The target was small ribosomal subunit protein uS3 from Pediococcus pentosaceus.

Target sequence: MGQKVNPNGFRVGVIRDWQAKWYADKDFSKFLAEDIKIREFIAKQLTDASVSTVEIERAANRVNISIHTAKPGMVIGKGGSEVEKLRNQLNQLTGKRVHINIVEIKKPDLEAKLVGENIAAQLEGRVAFRRAMKQAMQRSMRSGAKGIKTQVAGRLNGADMSRVERYSEGKVPLHTLRADVDYAWVEARTTYGQLGVKTWIYRGEILPEVKDAKKNSKEQGGK

Starting binder: GDDDEDAEEIPRMFQKLSRMSPKEIEKELDKIAESGDLRKQVTALIAIRGLAKQHPISIIKHLAKRFYRKVVKAYEESQ

The predicted pose of the binder on its target:
């Protein structure tokens, strides 16, 4: 049943598989390639700004970029100097009219990608995996997470054999659509190879939209 | 629940969706939305949102929002 599993599914090749698989959809492939260039440039320029995600929206010859960061002041700079410089650089890179919007992340320890990147960075710096994972989980729980799970897979501490190590605190529910669970996969590049870091953060339940649900639905939910 | 089994469902779904074209993702999500399988619907929702966050291109973001609306509506009707 799982006998022909190729372990490549959790590696850097995921984006390359998307490009190859989606080549037959020419419009999508072209925009994906440009999006990768934009994100790689932003990641390079904003290495220390704790960027969680870069949203890209297109309309004709315009590109709207929303940068989600825990350190908006670092991205904006004094009087907007750094963000204006970035905008001009992205204009040149894309040949399009770029607009940049900065979105602040107020609780970075509740962002699965940022937590996973922190664990990955510590593993790359040869911090013991148990310490890196437990400290990150403690910070998440202190920031208000209702549950967190971390998993690291690969040649831990340079071992000859790959291992999988997991820690869990609290609950990560899969029984309600209102559960706010953030999941991310991140790679650590060590001298012994690559490690996969998976992070799940449960932030709590999202309150229902009672007023809008009743007015927008012709089918009242029966009990 | 069983945390180990719950944890593996999300990565498996994430990997599955990540290997599909947008048209294939739409088809798979529609199938899941119509399945009546709440656990699979919640798993797929977490996976597609994670995918949209790590690869935030407009069609993937659209599919995540569309799927959420479909499964919330189906859940409320099945109450």
């Amino acid at each position: 049943m799982g006998q022909k599993v190729n372990p490549n599914g959790f590696r850097v090749g995921v984006i390359r598989d998307w490009q190859a698989k989606w080549y037959a959809d020419k419009d999508f492939s072209k925009f994906l390639a440009e999006d990768i260039k934009i994100r790689e440039f932003i990641a390079k320029q904003l290495t220390d700004a704790s960027v969680s995600t870069v949203e890209i929206e297109r309309a004709a010859n315009r590109v709207n970029i929303s940068i989600h960061t825990a350190k908006p002041g670092m991205v904006i700079g004094k009087g907007g100097s750094e963000v204006e410089k970035l905008r001009n650089q992205l204009n040149q890179l894309t040949g399009k009219r770029v607009h940049i919007n900065i979105v602040e992340i107020k609780k970075p320890d509740l962002e699965a990608k940022l937590v996973g990147e922190n664990i990955a960075a510590q593993l790359e710096g040869r911090v013991a995996f148990r310490r890196a994972m437990k400290q990150a989980m403690q910070r998440s729980m202190r920031s208000g997470a209702k549950g967190i799970k971390t998993q690291v897979a690969g040649r831990l501490n340079g071992a000859d054999m790959s291992r999988v190590e997991r820690y869990s605190e609290g609950k990560v529910p899969l029984h309600t659509l209102r559960a706010d669970v953030d999941y991310a996969w991140v790679e650590a590049r060590t001298t012994y190879g690559q490690l996969g870091v998976k992070t799940w953060i449960y932030r709590g339940e999202i309150l229902p939209e009672v007023k809008d649900a009743k007015k927008n639905s012709k089918e009242q939910g029966g009990k | 629940g069983d945390d180990d089994e719950d944890a593996e469902e999300i990565p498996r779904m994430f990997q599955k969706l990540s290997r599909m074209s947008p048209k294939e993702i739409e088809k798979e999500l529609d199938k899941i939305a119509e399945s009546g399988d709440l656990r699979k619907q919640v798993t797929a929702l977490i996976a597609i949102r994670g995918l949209a966050k790590q690869h935030p291109i407009s069609i993937i973001k659209h599919l995540a929002k569309r799927f959420y609306r479909k499964v919330v509506k189906a859940y409320e009707e099945s109450q």

All structures and outcomes here were computed predictions, untested by experiment.

## Mutant 1: Glu9 and Ile57

With valine in place of the binder's Glu9 and glutamine in place of Ile57, predicted affinity was about unchanged, and the starting design stayed the running best. Position 9 still only grazed target Leu174. Gln57 left target Leu32 to hydrogen-bond with the backbone of Val54 and Ile56 in a shifted pose, apparently an even trade.

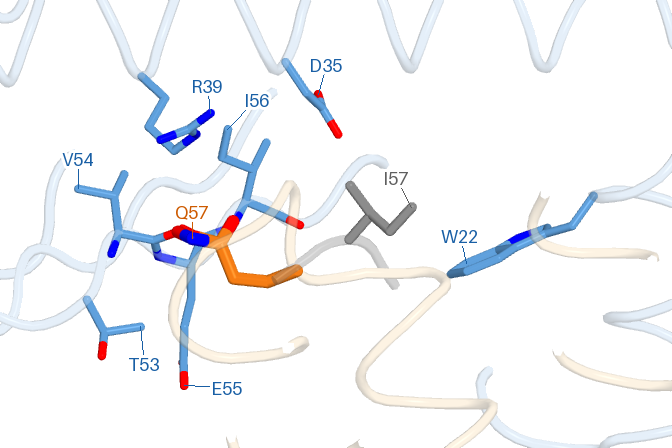
Glutamine (orange) in place of Ile57 (gray), with target residues in blue, including Val54, Glu55 and Ile56. Only one of the repeated predictions is pictured each time, with dashes for its possible hydrogen bonds; the description keeps to bonds found in a majority of the models.

## Mutant 2: Glu8

Threonine in place of Glu8 was predicted to be harmful. The glutamate, on the binder's first helix, had formed a salt bridge with target Arg166. The short, neutral threonine found no lasting partner and the binder shifted, suggesting that the charge pair helped to position this helix.

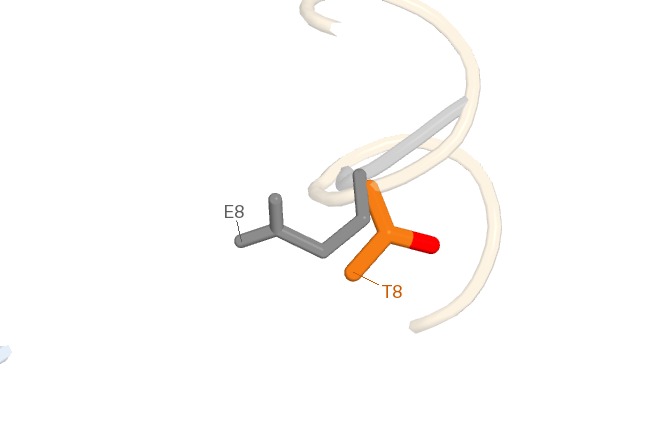
Threonine in place of Glu8, with the old binder superimposed on the new pose.

## Mutant 3: Ser21 and Thr43

Methionine in place of Ser21, with leucine in place of Thr43, was predicted to be harmless but was not kept. Met21, in a loop, retained target Trp22 and reached Asp25, while Leu43, on the third helix, settled against target Leu174. The extra packing brought no evident benefit.

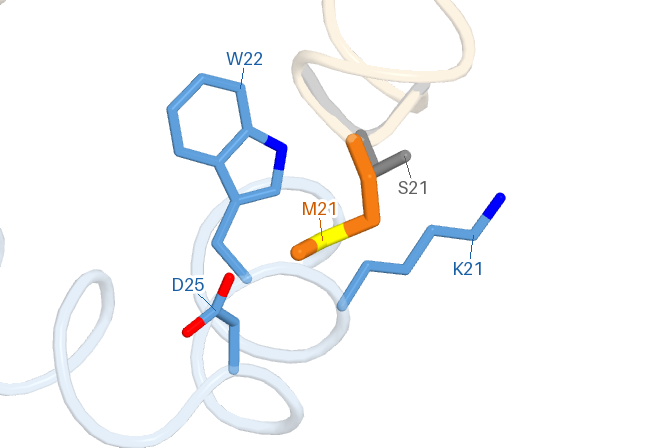
Methionine in place of Ser21, beside target Lys21, Trp22 and Asp25.

## Mutant 4: Val42

Predicted affinity fell with leucine in place of Val42. The valine, on the third helix, had nestled against Leu174, Thr176 and Leu177 of a target loop. Leucine met His175 and Leu177 there, and the pose moved, so its longer, differently branched side chain probably fitted the loop less well.

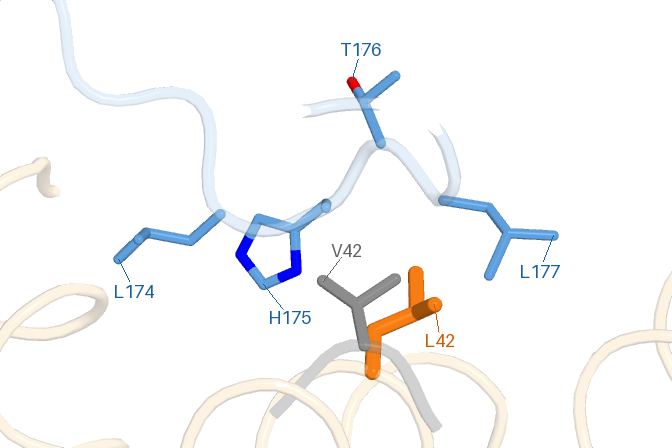
Leucine in place of Val42, with target residues Leu174 through Leu177.

## Mutant 5: Val42 and Ile57

Lysine in place of Val42 and serine in place of Ile57 left predicted affinity about level, and neither was retained. Lys42 lay along the target loop and hydrogen-bonded to the backbone of Thr176, Leu177 and Ala179, perhaps making up for the valine's lost fit. As the binder shifted, position 57 exchanged target Leu32 for Trp22.

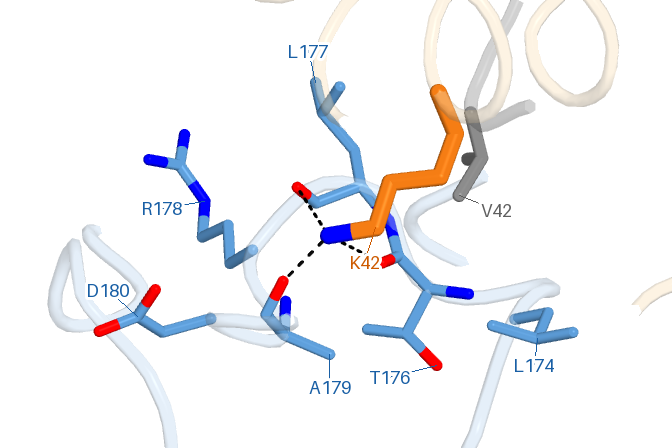
Lysine in place of Val42, near target Thr176, Leu177 and Ala179.

## Mutant 6: Pro11 and Met20

With tyrosine in place of Pro11 and tryptophan in place of Met20, predicted affinity fell sharply. Pro11 had sat against target Tyr183, Lys198 and Trp200, whereas Met20 only brushed target Lys21 and Trp22. The mutant could not be placed reliably. Crowding at the proline's site is plausible, though neither mutation was tried alone.

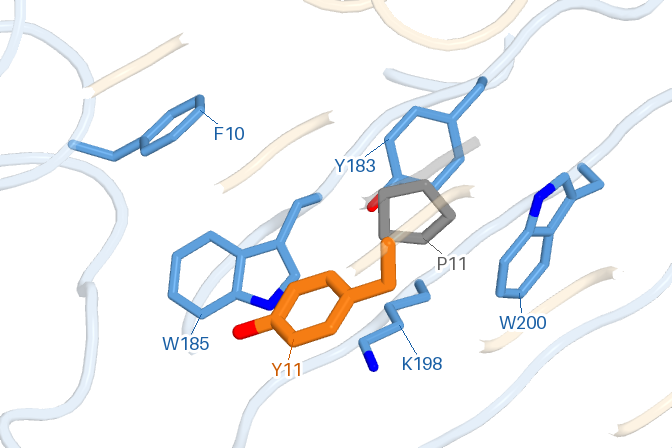
Tyrosine in place of Pro11, among target Tyr183, Lys198 and Trp200.

## Mutant 7: Gly50

Methionine in place of Gly50 was predicted to be very harmful. The glycine, on the third helix, had lain just within reach of target Tyr183, and without it the binding mode became uncertain. Having no side chain there probably let the helix approach the target closely.

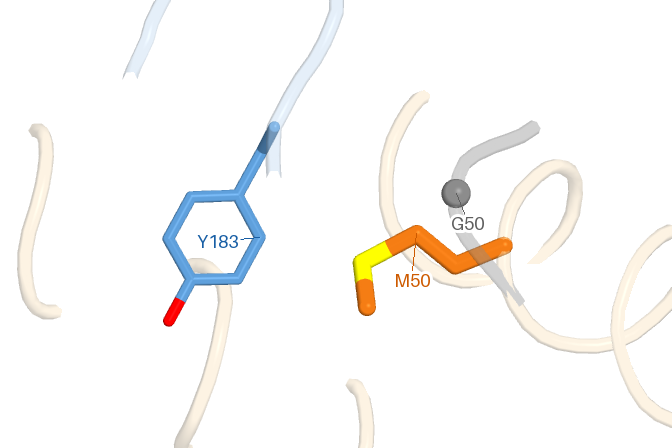
Methionine in place of Gly50, next to target Tyr183.

## Mutant 8: Ile46

Leucine in place of Ile46 lowered predicted affinity. The isoleucine, midway along the third helix, had rested on target Val181, and the mutant had no dependable pose. Since these side chains are isomers, shape seems to have mattered beyond hydrophobicity.

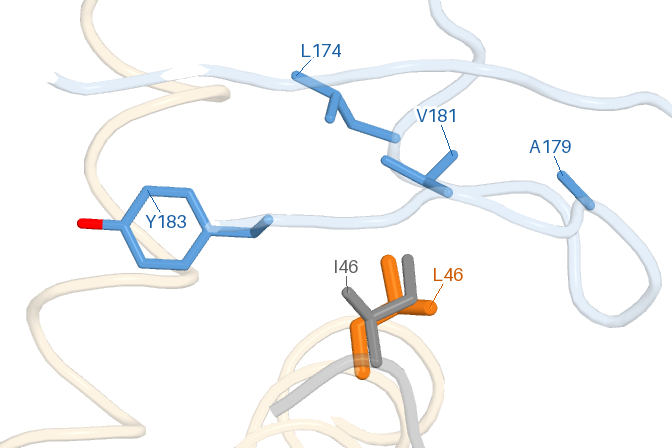
Leucine in place of Ile46, with target Leu174, Val181 and Tyr183.

## Mutant 9: Glu9

Predicted affinity rose with isoleucine in place of Glu9, and this mutant became the running best. Where the glutamate had scarcely reached target Leu174, isoleucine packed against it. That hydrophobic pairing presumably outweighed the loss of contact between binder Tyr75 and target Leu177.

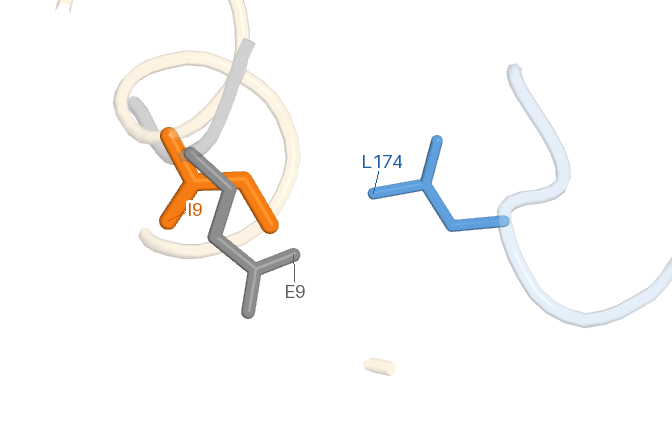
Isoleucine in place of Glu9, beside target Leu174.

## Mutant 10: Ala7 and Val42

Aspartate in place of Ala7, with leucine in place of Val42, sent predicted affinity steeply down. Ala7 had packed against target Trp200 and hydrogen-bonded to it through its own backbone. No trustworthy pose emerged. A charge may have been unwelcome beside that aromatic ring, but Leu42 had already been unfavorable alone.

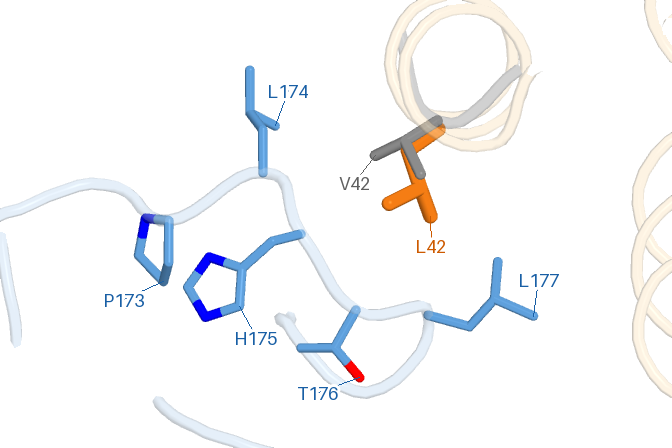
Leucine in place of Val42, with target residues Pro173 through Leu177.

## Mutant 11: Glu8 and Thr43

Aspartate in place of Glu8 and histidine in place of Thr43 were together predicted to be helpful, and both joined the running best. Asp8 preserved the salt bridge to target Arg166, and His43, like the threonine, only skimmed target Leu174. These contacts do not explain the gain. It may have come from a shift that brought binder Arg39 and Val42 onto target His175.

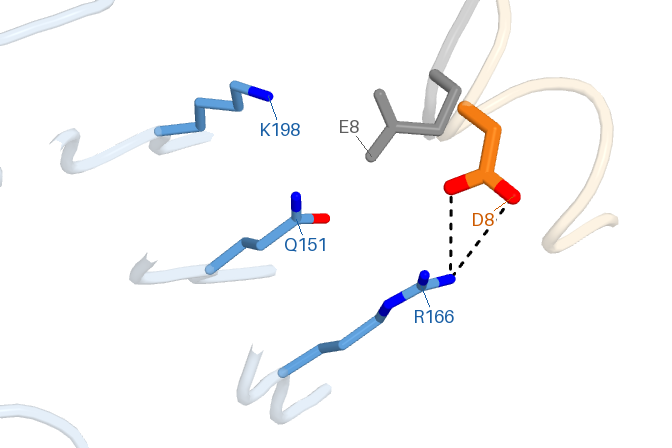
Aspartate in place of Glu8, near target Gln151, Arg166 and Lys198.

## Mutant 12: Phe14

Valine in place of Phe14 raised predicted affinity and was carried forward. Phenylalanine had touched target Tyr183, whereas valine touched Trp185 as well. The smaller side chain may have seated the first helix better on these aromatics. Farther away, binder Ser58 gained hydrogen bonds to target Asp35 and the Ile56 backbone.

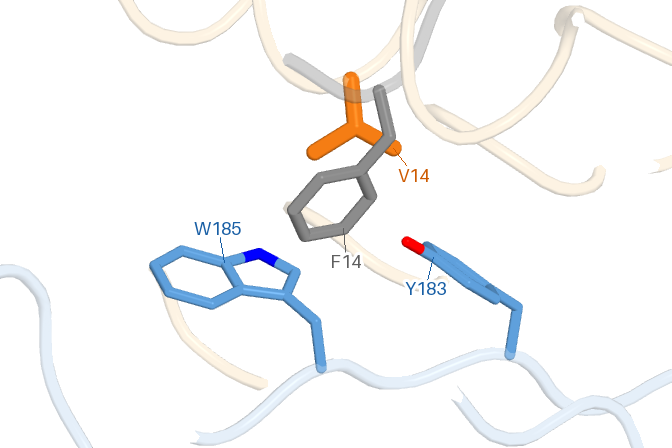
Valine in place of Phe14, with target Tyr183 and Trp185.

## Mutant 13: Pro56

Asparagine in place of Pro56 was predicted to be harmful. This loop proline had packed against target Phe10, Trp18 and Ile36, with its backbone hydrogen-bonded to Arg39. In a shifted pose, asparagine bonded instead to the backbone of target Val54 and Glu55, apparently a poor return for the hydrophobic contact.

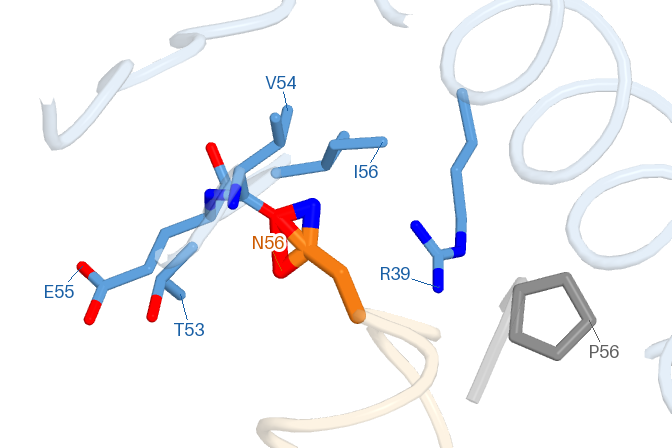
Asparagine in place of Pro56, near target Arg39, Val54 and Glu55, with the old binder overlaid on the new pose.

## Mutant 14: Ile57 and Lys61

Predicted affinity hardly moved with serine in place of Ile57 and tyrosine in place of Lys61, so the running best stood. Position 57 swapped target Leu32 for Trp22 and Phe28. On the fourth helix, Tyr61 stayed against target Glu55, with a hydrogen bond replacing the lysine's salt bridge.

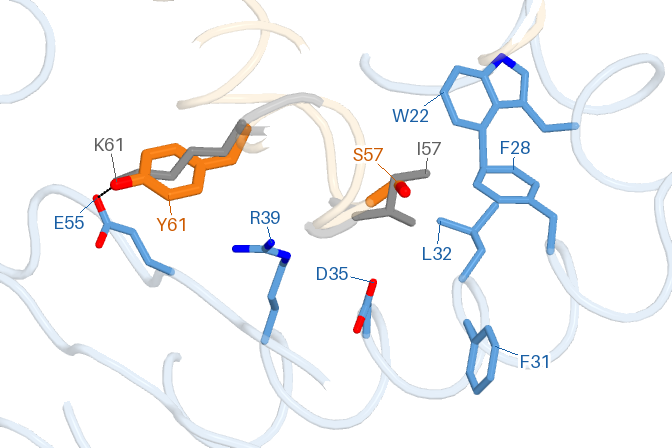
Serine in place of Ile57 and tyrosine in place of Lys61, with target Trp22, Phe28, Leu32 and Glu55.

## Mutant 15: Pro22 and Gly50

With phenylalanine in place of Pro22 and tyrosine in place of Gly50, predicted affinity fell. Phe22, on the second helix, kept the proline's target partners, Trp22 and Phe28. Tyr50 reached target Phe10, Tyr183 and Ala184, but the pose changed, parting binder Pro11 from target Trp200 and binder Val14 from target Tyr183. Bulk at position 50 is the likelier cause, given the earlier methionine.

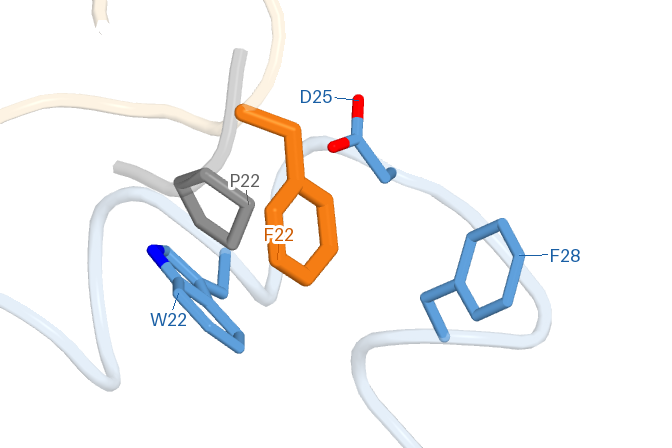
Phenylalanine in place of Pro22, beside target Trp22, Asp25 and Phe28.

## Mutant 16: Asp8 and His43

Glutamate in place of Asp8, with asparagine in place of His43, was predicted to be severely harmful. The salt bridge to target Arg166 survived, though the binder moved. In the running best, His43 had come to hydrogen-bond with the backbone of target Leu174, a residue that Asn43 hardly reached. Losing that bond may have mattered, but the longer acid could also have contributed.

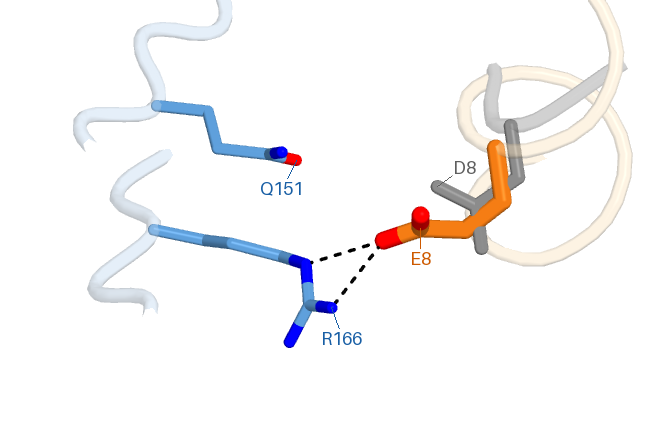
Glutamate in place of Asp8, near target Gln151 and Arg166.

## Mutant 17: Gln54

Threonine in place of Gln54 brought a large fall in predicted affinity. From the end of the third helix, glutamine had hydrogen-bonded to the backbone of target Trp185. Threonine still touched that residue but was probably too short to make the bond, and the pose shifted.

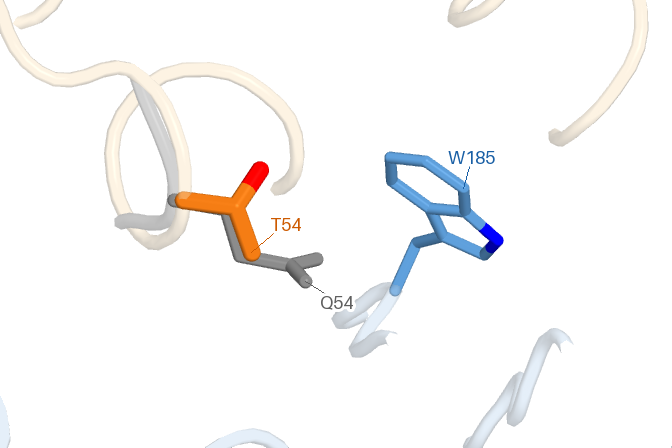
Threonine in place of Gln54, beside target Trp185, with the old binder superimposed on the new pose.

## Mutant 18: Lys53

Predicted affinity dropped with leucine in place of Lys53. The lysine, on the third helix, had formed salt bridges with target Glu111 and Asp182, while leucine merely touched target Lys223. Attraction to those acids seems to have outweighed any repulsion from nearby target Arg203.

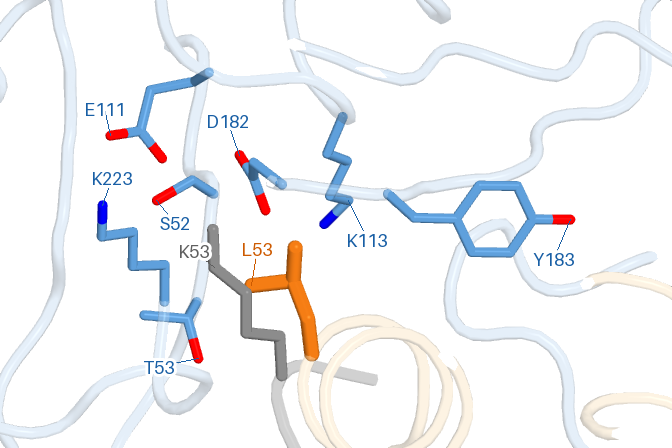
Leucine in place of Lys53, with target Glu111, Asp182 and Lys223.

## Mutant 19: Met20 and Ile57

With valine in place of Met20 and asparagine in place of Ile57, predicted affinity rose slightly, and both loop mutations were kept. Val20 gave up a glancing contact with target Lys21, and Asn57 lay against target Leu32 as the isoleucine had. The contacts leave this small gain unexplained.

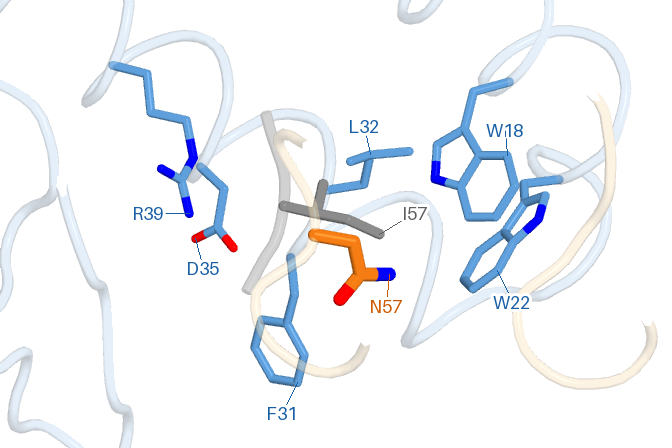
Asparagine in place of Ile57, near target Trp22, Leu32 and Asp35.

## The final design and what the target wants

Mutant 19 was the best overall, with predicted affinity far above that of the starting binder and a confidently modelled interface. It had accumulated Asp8, Ile9, Val14, Val20, His43 and Asn57.

Final binder: GDDDEDADIIPRMVQKLSRVSPKEIEKELDKIAESGDLRKQVHALIAIRGLAKQHPNSIIKHLAKRFYRKVVKAYEESQ

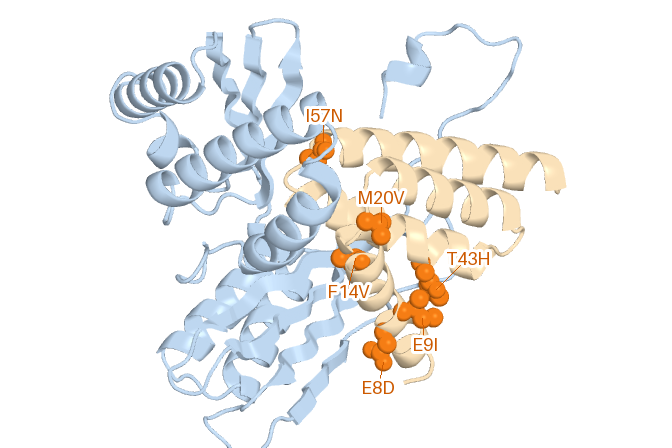
The final complex, with the target pale blue, the binder pale orange and side chains that differ from the start as orange spheres.

On the binder's first helix, the predictions favored compact nonpolar residues, Ala7, Pro11 and Val14, against the target's aromatic Tyr183, Trp185 and Trp200. They also favored an acid at position 8 facing target Arg166, and isoleucine at position 9, although its packing on target Leu174 did not persist in the final model.

On the third helix, they favored beta-branched Val42 and Ile46 against the target's Leu174 to Leu177 loop and Val181, and glycine at position 50. The preferred polar residues were Lys53 for target Glu111 and Asp182, Gln54 for the target backbone at Trp185, and His43 for the backbone at Leu174, though histidine's benefit was seen only alongside Asp8. In the following binder loop, proline was preferred at position 56, whereas position 57 tolerated several side chains.

The predictions argued against bulk at binder position 50 and possibly 11, leucine at 42 or 46, removing the charge at 8 or 53, and shortening Gln54. Added contacts alone were a poor guide, since a larger side chain could gain partners while the binder lost its fit elsewhere.